# Nanobody mutations at a helical face of hydrophobic surface binding protein A

The binder covers a largely helical patch of hydrophobic surface binding protein A from Leotiomycetes, where leucines and alanines lie among serines and threonines. Every structure and binding effect described here is a computational prediction, not a measurement.

Target sequence: MIQIKSIITAVLGLTVATCTPIVQRSAATVLTDLATIGTDLSTLTTAVQSYAGGLTDALVIATDETTLDTAINQATTDATAATSFSASDSTSVVAAVASLAPKITTGLSALASKESLFAASGLDSLVLSLLQTLQTDTDALGAALQAKAQSTDVATLKSYQTQIDAGFASVIAVY

Starting nanobody (VHH) sequence: QVQLQESGGGLVQAGGSLRLSCAASGNISSIYLIGWYRQAPGKEREFVAAISSSGITDYADSVKGRFTISRDNAKNTVYLQMNSLKPEDTAVYYCASESLQYWGQGTQVTVSS

Predicted starting complex, target first:
Amino acid sequence: MIQIKSIITAVLGLTVATCTPIVQRSAATVLTDLATIGTDLSTLTTAVQSYAGGLTDALVIATDETTLDTAINQATTDATAATSFSASDSTSVVAAVASLAPKITTGLSALASKESLFAASGLDSLVLSLLQTLQTDTDALGAALQAKAQSTDVATLKSYQTQIDAGFASVIAVY
Amino acid sequence: QVQLQESGGGLVQAGGSLRLSCAASGNISSIYLIGWYRQAPGKEREFVAAISSSGITDYADSVKGRFTISRDNAKNTVYLQMNSLKPEDTAVYYCASESLQYWGQGTQVTVSS
């Protein structure tokens, strides 16, 4: 950003003398990031569900994974930079995570069902690497959201994180 | 980050052969999947061939039987041997890994009739 001090002060209405380099983020930005994750997850899941073997479609899947992982890391960055969520924003974040959790399960199940096709193309190690990266970065996002959520919402977010981690562990064991 | 550089393009008569090289700046064995693509003027970029780290290969239908992809891990290089070239093979050829974020300048292949 060209003048983080000036931008942050103007956006937040702060009269802080030279208080940068921290870029503040809002819960609205985090919610937008979660919606982007949902879109990228659907794109990846569709590509995996359509996978019939071969290296061409595997390149598409790897690209879709990179796009999803980038969106996850952007959400983590923005959540980390945000102030603690208001009660209504925290509720909205929980709702967004609740909407994502079954989509993640569907994507993980699709990857598990396609293992033999990936193996036939010599790509088990690639998929394992993609799963391990997504697991790590999804856990980081979960932690960042829990750090900003209302205390009454943390247990719910942690429950979704546990559910999602169990899904990752199950699929990683297949590969 | 491993970088890939294309070379080996040129002008060739129809029916001729060329060998393209995709040289890696780092250890190519850490790259699980490398593909060749091409883009002719006014057309979208299209897949040509790919090779996995285990040596499994895949080809576009338009090049099967004429093109052979191979890898030499000791030289950190993937090759595309192009035989029986046709004018429709004229394009800029690119190589890329599974972590496709950048397309280089590519290498021009021109097949004259």

Numbering is sequential along each chain and follows no antibody scheme. All mutations are in the binder. Each mutant is built on and compared with the incumbent, the best design so far.

## 1. Leucine 33 to methionine, glutamate 98 to aspartate

Leu33, in CDR1, rests against target Leu55, Ala58, Leu59 and Leu123, while Glu98, in CDR3, meets target Ala62 and Leu126. The mutant is predicted to be a compromised binder and is set aside. It has no reliable pose. Either methionine's flexibility or aspartate's shorter reach could disturb the packing.

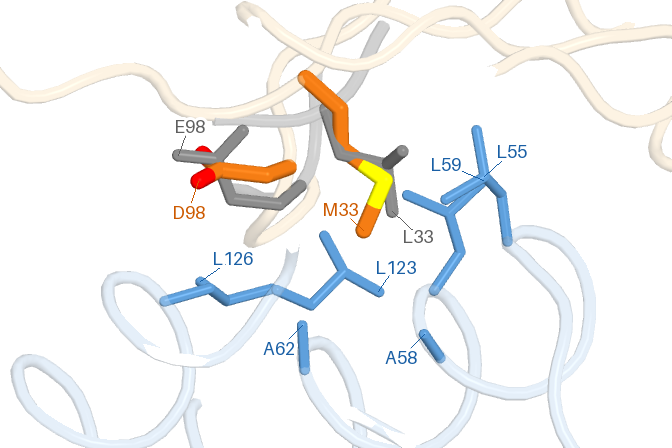
Leucine 33 to methionine and glutamate 98 to aspartate near target Leu55, Leu59 and Ala62, with old side chains gray, new ones orange and target residues blue. These views use one predicted model apiece and draw its polar contacts as dashes; a bond that most other predictions lack is treated as absent in the text.

## 2. Glutamine 101 to methionine

Gln101, in CDR3, lies against target Thr66. Introducing methionine leaves predicted affinity about level, so the incumbent stays. Met101 makes no lasting contact, while binder Tyr37 now reaches target Leu59, and these changes may offset each other.

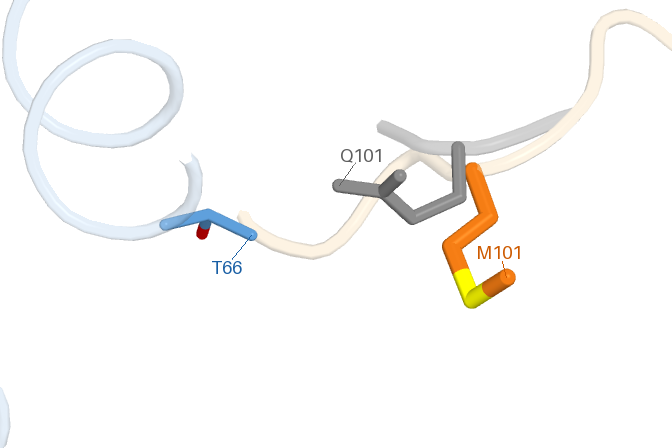
Glutamine 101 to methionine, with target Thr66.

## 3. Isoleucine 51 to tyrosine

Ile51, in CDR2, only grazes target Leu55. With tyrosine, the binder appears in the model to bind about as tightly, and the mutation is not kept. Tyr51 remains peripheral, which probably explains the tolerance. Binder Tyr37 and Ile56 gain contact with target Leu59 and Leu55 respectively, but binder Asp58 loses its hydrogen bond to the Leu55 backbone.

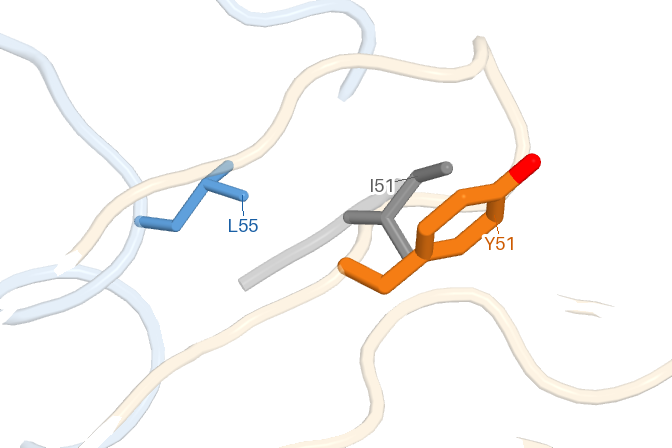
Isoleucine 51 to tyrosine, with target Leu55.

## 4. Aspartate 58 to asparagine

Asp58, in CDR2, touches target Leu55 and hydrogen-bonds to its backbone. Judged against the incumbent, the mutant's predicted hold is far looser, and it is discarded. Its placement becomes uncertain. Asparagine is similar in size but neutral, suggesting that the charged carboxylate matters as an acceptor for the backbone NH.

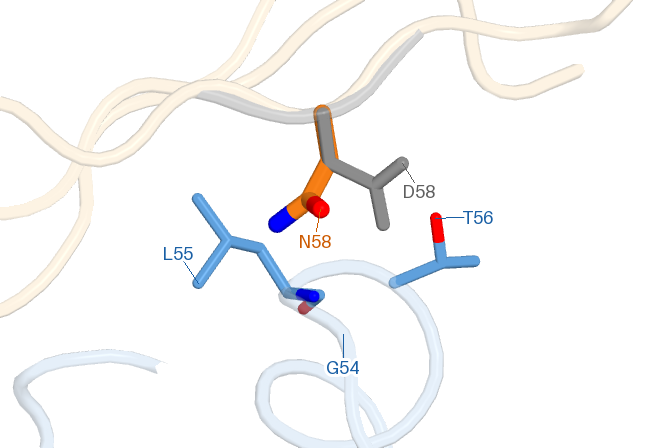
Aspartate 58 to asparagine, overlaid on the earlier pose beside target Gly54, Leu55 and Thr56.

## 5. Leucine 33 to tyrosine, serine 52 to tryptophan

Leu33 sits among target Leu55, Ala58, Leu59 and Leu123, and Ser52, in CDR2, also touches that Leu55. The computed affinity trails the incumbent's by a wide margin, so both mutations are dropped. No dependable pose emerges. Two large rings may crowd Leu55, though neither can be blamed individually.

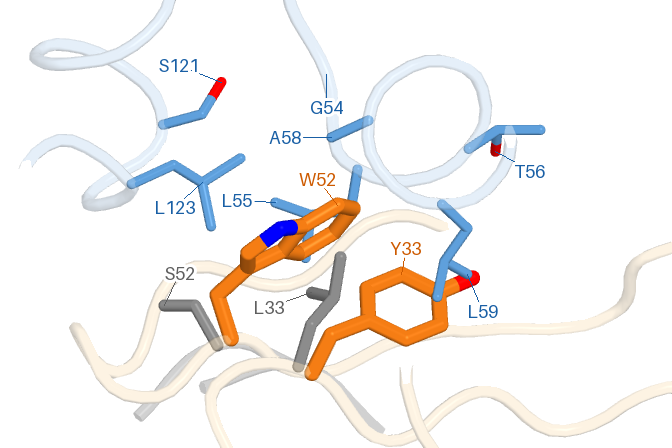
Leucine 33 to tyrosine and serine 52 to tryptophan, overlaid on the earlier pose near target Leu55, Leu59 and Leu123.

## 6. Glutamate 98 to isoleucine

Glu98 contacts target Ala62 and Leu126. The mutant behaves in the model as a weaker binder and is not retained. Its docking is unresolved. Although these neighbors are nonpolar, the position may need a polar tip or tolerate branching near the backbone poorly.

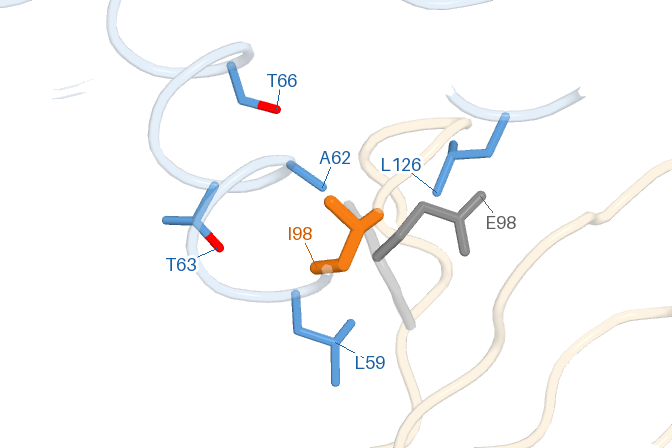
Glutamate 98 to isoleucine, with target Ala62, Thr66 and Leu126.

## 7. Alanine 50 to phenylalanine

Ala50, in CDR2, sets its methyl group against target Leu55. Introducing phenylalanine sharply lowers predicted affinity, and alanine stays. The complex has no well-defined arrangement, probably because the ring needs space that Leu55 occupies.

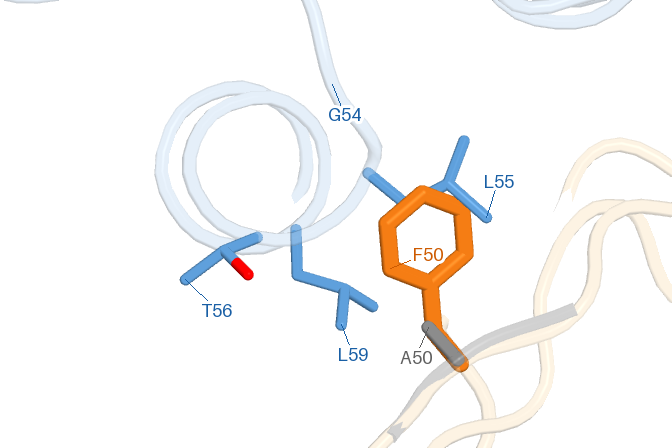
Alanine 50 to phenylalanine, overlaid on the earlier pose near target Leu55, Thr56 and Leu59.

## 8. Leucine 33 to methionine, serine 52 to glutamine

Both original residues touch target Leu55, and Leu33 also reaches target Ala58, Leu59 and Leu123. With these mutations, the binder is expected to bind much less tightly, so neither is kept. No trustworthy pose results. Met33 is shared with mutant 1 and may contribute, but it is never tested alone.

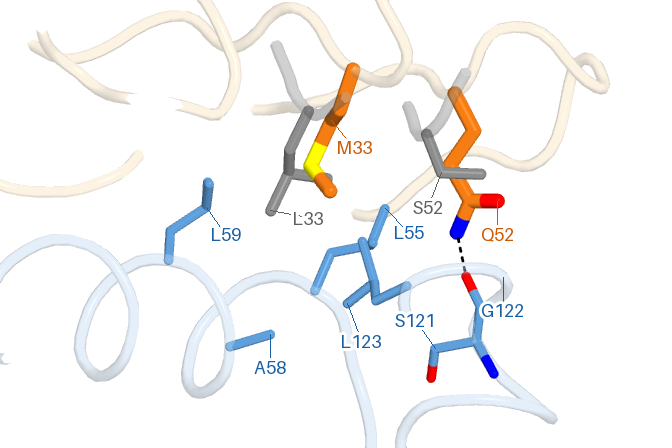
Leucine 33 to methionine and serine 52 to glutamine, with target Leu55, Ser121 and Leu123.

## 9. Leucine 33 to phenylalanine

Here Leu33, in contact with target Leu55, Ala58, Leu59 and Leu123, is changed alone. The mutant's modelled hold is far looser than the incumbent's, and it is rejected. The binder cannot be placed reliably. Phenylalanine is still hydrophobic, so its shape may be the difficulty in this background.

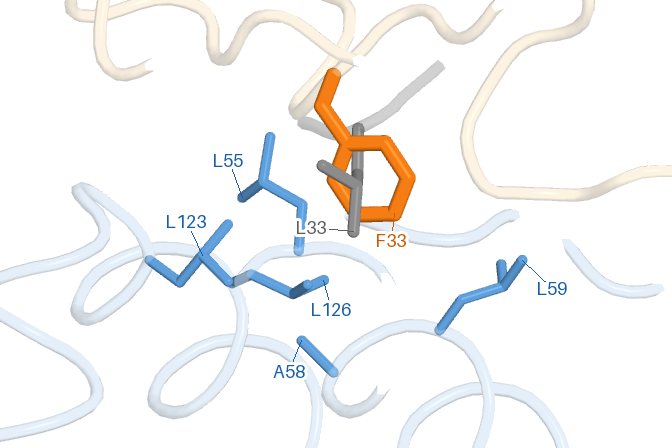
Leucine 33 to phenylalanine, with target Leu55, Leu59 and Leu123.

## 10. Aspartate 58 to glutamate

Asp58 lies against target Leu55 and bonds to its backbone. The predicted affinity with glutamate exceeds the incumbent's, and this mutant takes its place. Glu58 preserves those interactions, touches target Gly54, and hydrogen-bonds to both the backbone and side chain of target Thr56. The extra methylene likely brings the carboxylate within reach of more donors.

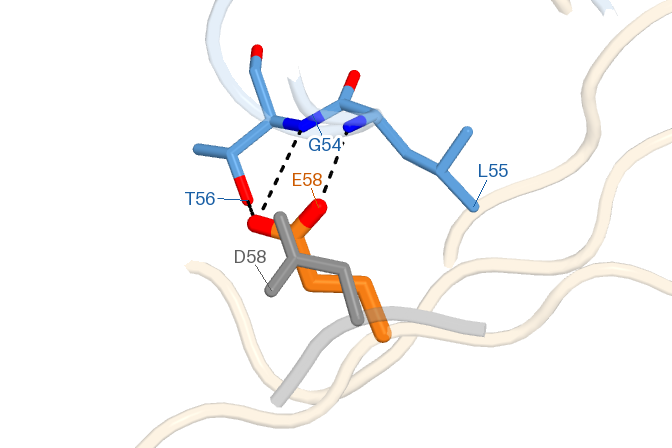
Aspartate 58 to glutamate, with target Gly54, Leu55 and Thr56.

## 11. Leucine 33 to phenylalanine, isoleucine 51 to glutamine

Leu33 now touches target Leu55, Ala58, Leu59, Leu123 and Leu126, while Ile51 brushes that Leu55. The mutant is predicted to be roughly equivalent to the incumbent, which stays. Phe33 keeps Leu55, Leu59 and Leu123, and Gln51 remains marginal. Binder Ser52 and Ile56 gain target Gly122, while binder Gln101 leaves target Thr66. The contrast with mutant 9 suggests that Glu58 or Gln51 makes the ring tolerable.

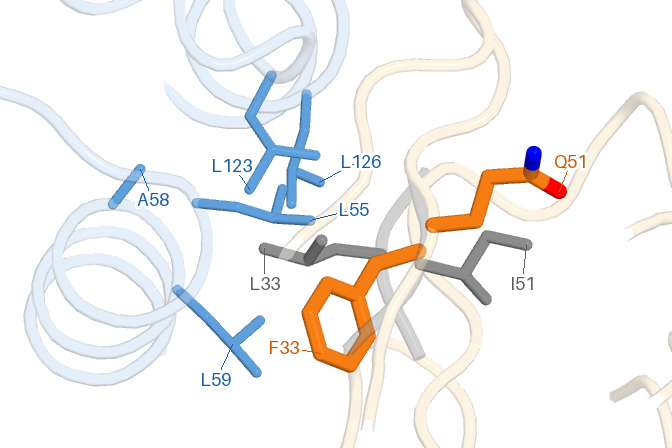
Leucine 33 to phenylalanine and isoleucine 51 to glutamine, with target Leu55, Leu59 and Leu123.

## 12. Serine 52 to aspartate, serine 97 to aspartate

Ser52 lightly touches target Leu55, Ser121 and Leu123, and Ser97, in CDR3, skims target Leu59. Introducing both aspartates greatly lowers computed affinity, and the serines stay. No credible pose is found. Burying either charge beside leucines would plausibly cost hydration with little in return.

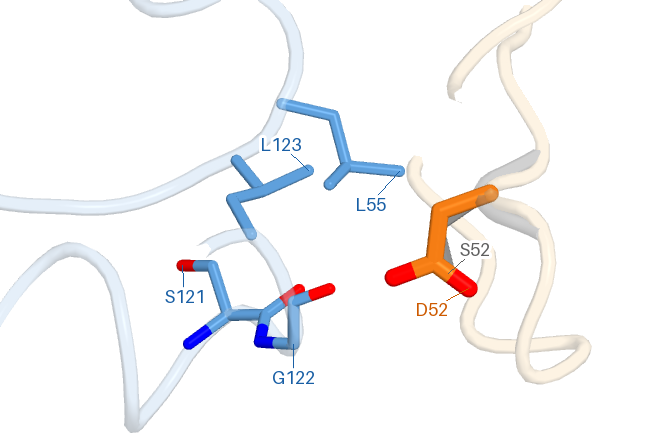
Serine 52 to aspartate, overlaid on the earlier pose near target Leu55, Ser121 and Leu123.

## 13. Glutamine 101 to lysine

Gln101 rests on target Thr66. With lysine, the binder is predicted to bind more tightly and becomes the incumbent. Lys101 only grazes target Thr63 and Thr67, so its own contacts do not explain the gain. The benefit may be indirect: binder Tyr37 meets target Leu59, and binder Glu98 forms a backbone hydrogen bond with Thr66.

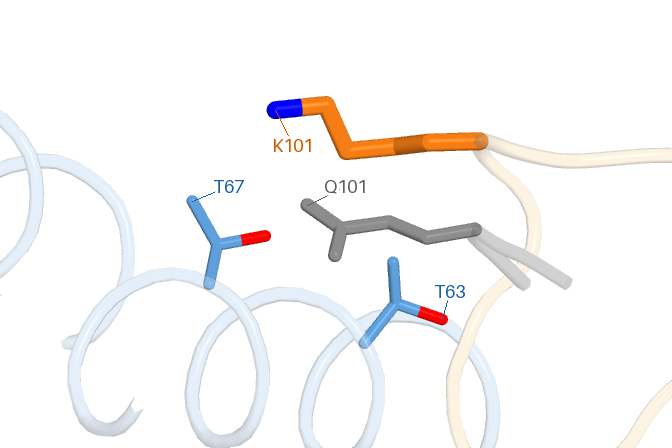
Glutamine 101 to lysine near target Thr63 and Thr67, with the old binder overlaid on the new pose.

## 14. Glutamate 98 to asparagine, lysine 101 to methionine

Glu98 touches target Ala62 and makes a backbone hydrogen bond with target Thr66, while Lys101 brushes target Thr63 and Thr67. Against the incumbent, the mutant's predicted hold is firmer, and both mutations carry forward. Asn98 meets target Leu126, Met101 lies against Thr63 and Thr66, and binder Ser99 hydrogen-bonds to Thr66. Uncharged side chains may suit this uncharged surface. Met101 gave no gain in mutant 2, however, and neither mutation is isolated here.

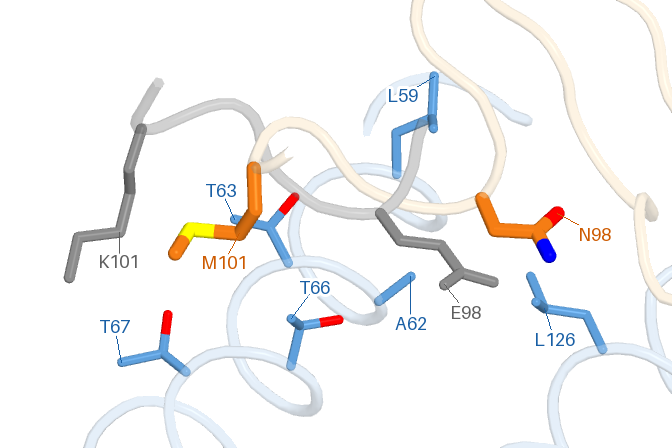
Glutamate 98 to asparagine and lysine 101 to methionine, with target Thr63, Thr66 and Leu126.

## 15. Leucine 33 to asparagine

Leu33 nestles against target Leu55, Ala58, Leu59 and Leu123. The affinity computed with asparagine falls far below the incumbent's, so leucine stays. The binding mode becomes indeterminate. Asparagine has a similar outline, but its amide probably finds no partners among these nonpolar side chains.

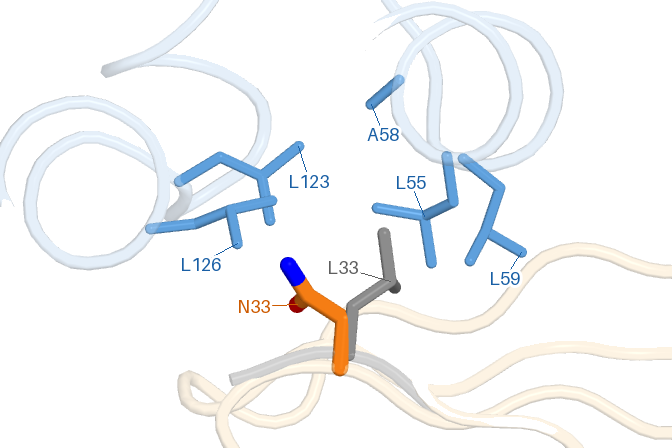
Leucine 33 to asparagine, overlaid on the earlier pose near target Leu55, Leu59 and Leu123.

## 16. Tyrosine 102 to tryptophan

Tyr102, in CDR3, makes glancing contact with target Thr66. The mutant behaves in the model much like the incumbent and is not adopted. Trp102 presses more fully on Thr66, but binder Glu58 loses its bond to the target Thr56 backbone, possibly cancelling any benefit.

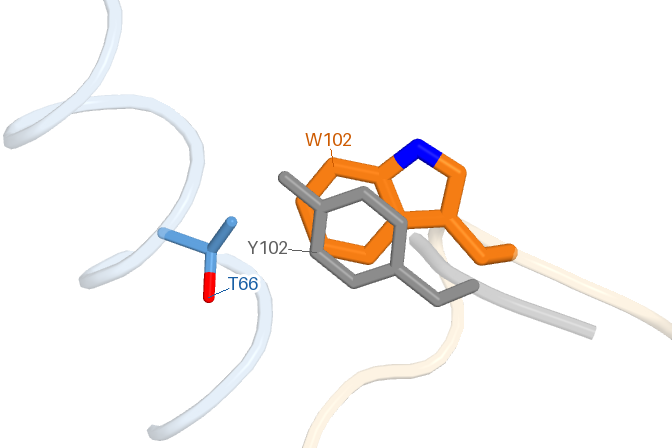
Tyrosine 102 to tryptophan, with target Thr66.

## 17. Serine 99 to phenylalanine

Ser99, in CDR3, hydrogen-bonds to target Thr66. Introducing phenylalanine steeply lowers predicted affinity, and serine is retained. The ring reaches target Ala62 and Leu130 but cannot form that bond, and binder Met101 loses target Thr63. The added bulk may unseat the loop.

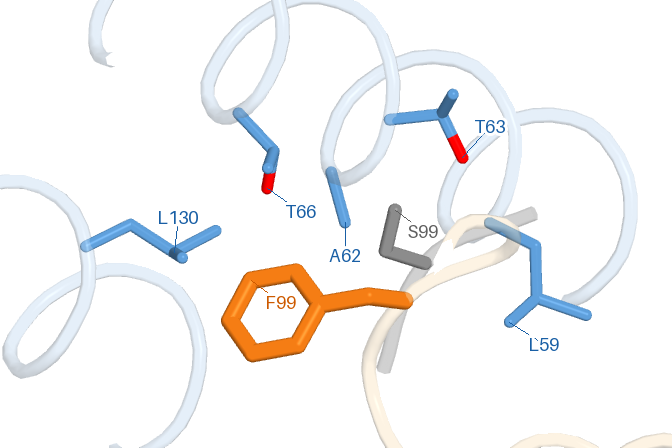
Serine 99 to phenylalanine, with target Ala62, Thr66 and Leu130.

## 18. Glycine 35 to proline, serine 52 to asparagine

Gly35, in CDR1, scarcely reaches target Leu59, and Ser52 skims target Leu55, Ser121, Gly122 and Leu123. With these mutations, the binder appears in the model to bind more tightly, and both are kept. Pro35 sits against Leu59, and Asn52 hydrogen-bonds to the Ser121 backbone. Binder Ser99 gains target Ala62 but loses its bond to target Thr66. Binder Tyr37 leaves Leu59, and binder Glu58 releases the target Thr56 backbone. Proline's packing and the new bond probably outweigh these losses, though their separate shares are unknown.

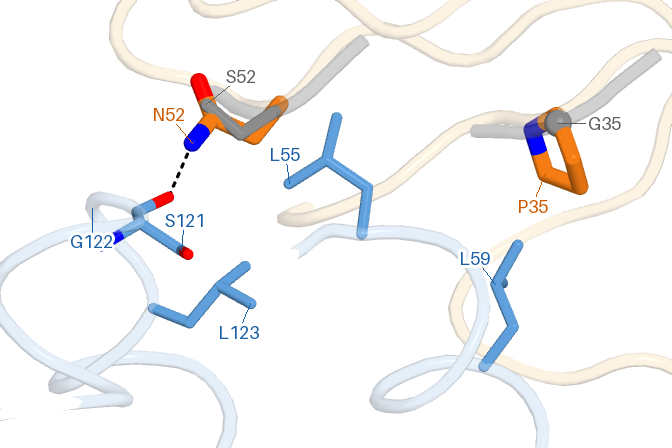
Glycine 35 to proline and serine 52 to asparagine, with target Leu59 and Ser121.

## The resulting design

Mutant 18 is the best overall, with a confidently modelled interface and far stronger predicted binding than the start. It carries Pro35, Asn52, Glu58, Asn98 and Met101.

Final sequence: QVQLQESGGGLVQAGGSLRLSCAASGNISSIYLIPWYRQAPGKEREFVAAINSSGITEYADSVKGRFTISRDNAKNTVYLQMNSLKPEDTAVYYCASNSLMYWGQGTQVTVSS

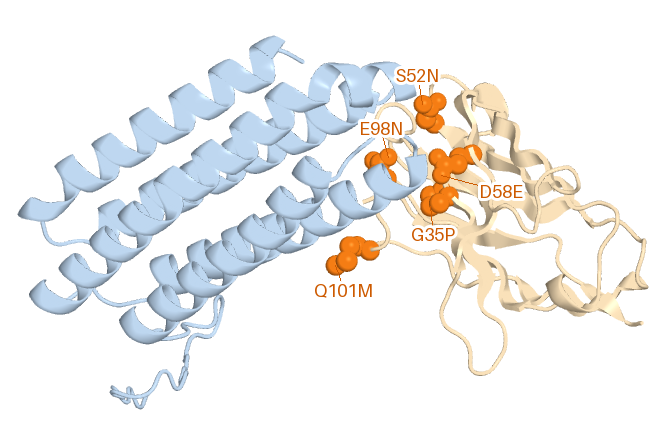
The final complex, with the target pale blue, the binder pale orange and side chains that differ from the start as orange spheres.

## What the target wants from a binder

The predictions favor compact nonpolar side chains around target Leu55 and Leu59, supplied by binder Leu33, Pro35 and Ala50. Beside them, they favor a long carboxylate at binder position 58, bonding to the target Leu55 backbone and Thr56. Binder Asn52 offers a neutral amide to the target Ser121 backbone, although its support comes from a paired mutation.

Along target Ala62, Thr63 and Thr66, the favored CDR3 is uncharged, with a small Ser99 followed by Leu100, Met101 and Tyr102. Binder Asn98 and Tyr32 cover target Leu126. Binder positions 51 and 102 tolerate the changes tried without predicted gain.

The predictions argue against large rings at binder positions 50 and 99, asparagine at 33 or 58, isoleucine at 98, and paired aspartates at 52 and 97. A ring at 33 is at best neutral. Extra hydrophobic bulk alone is not enough on this surface, which appears to reward close fit and well-placed hydrogen bonds.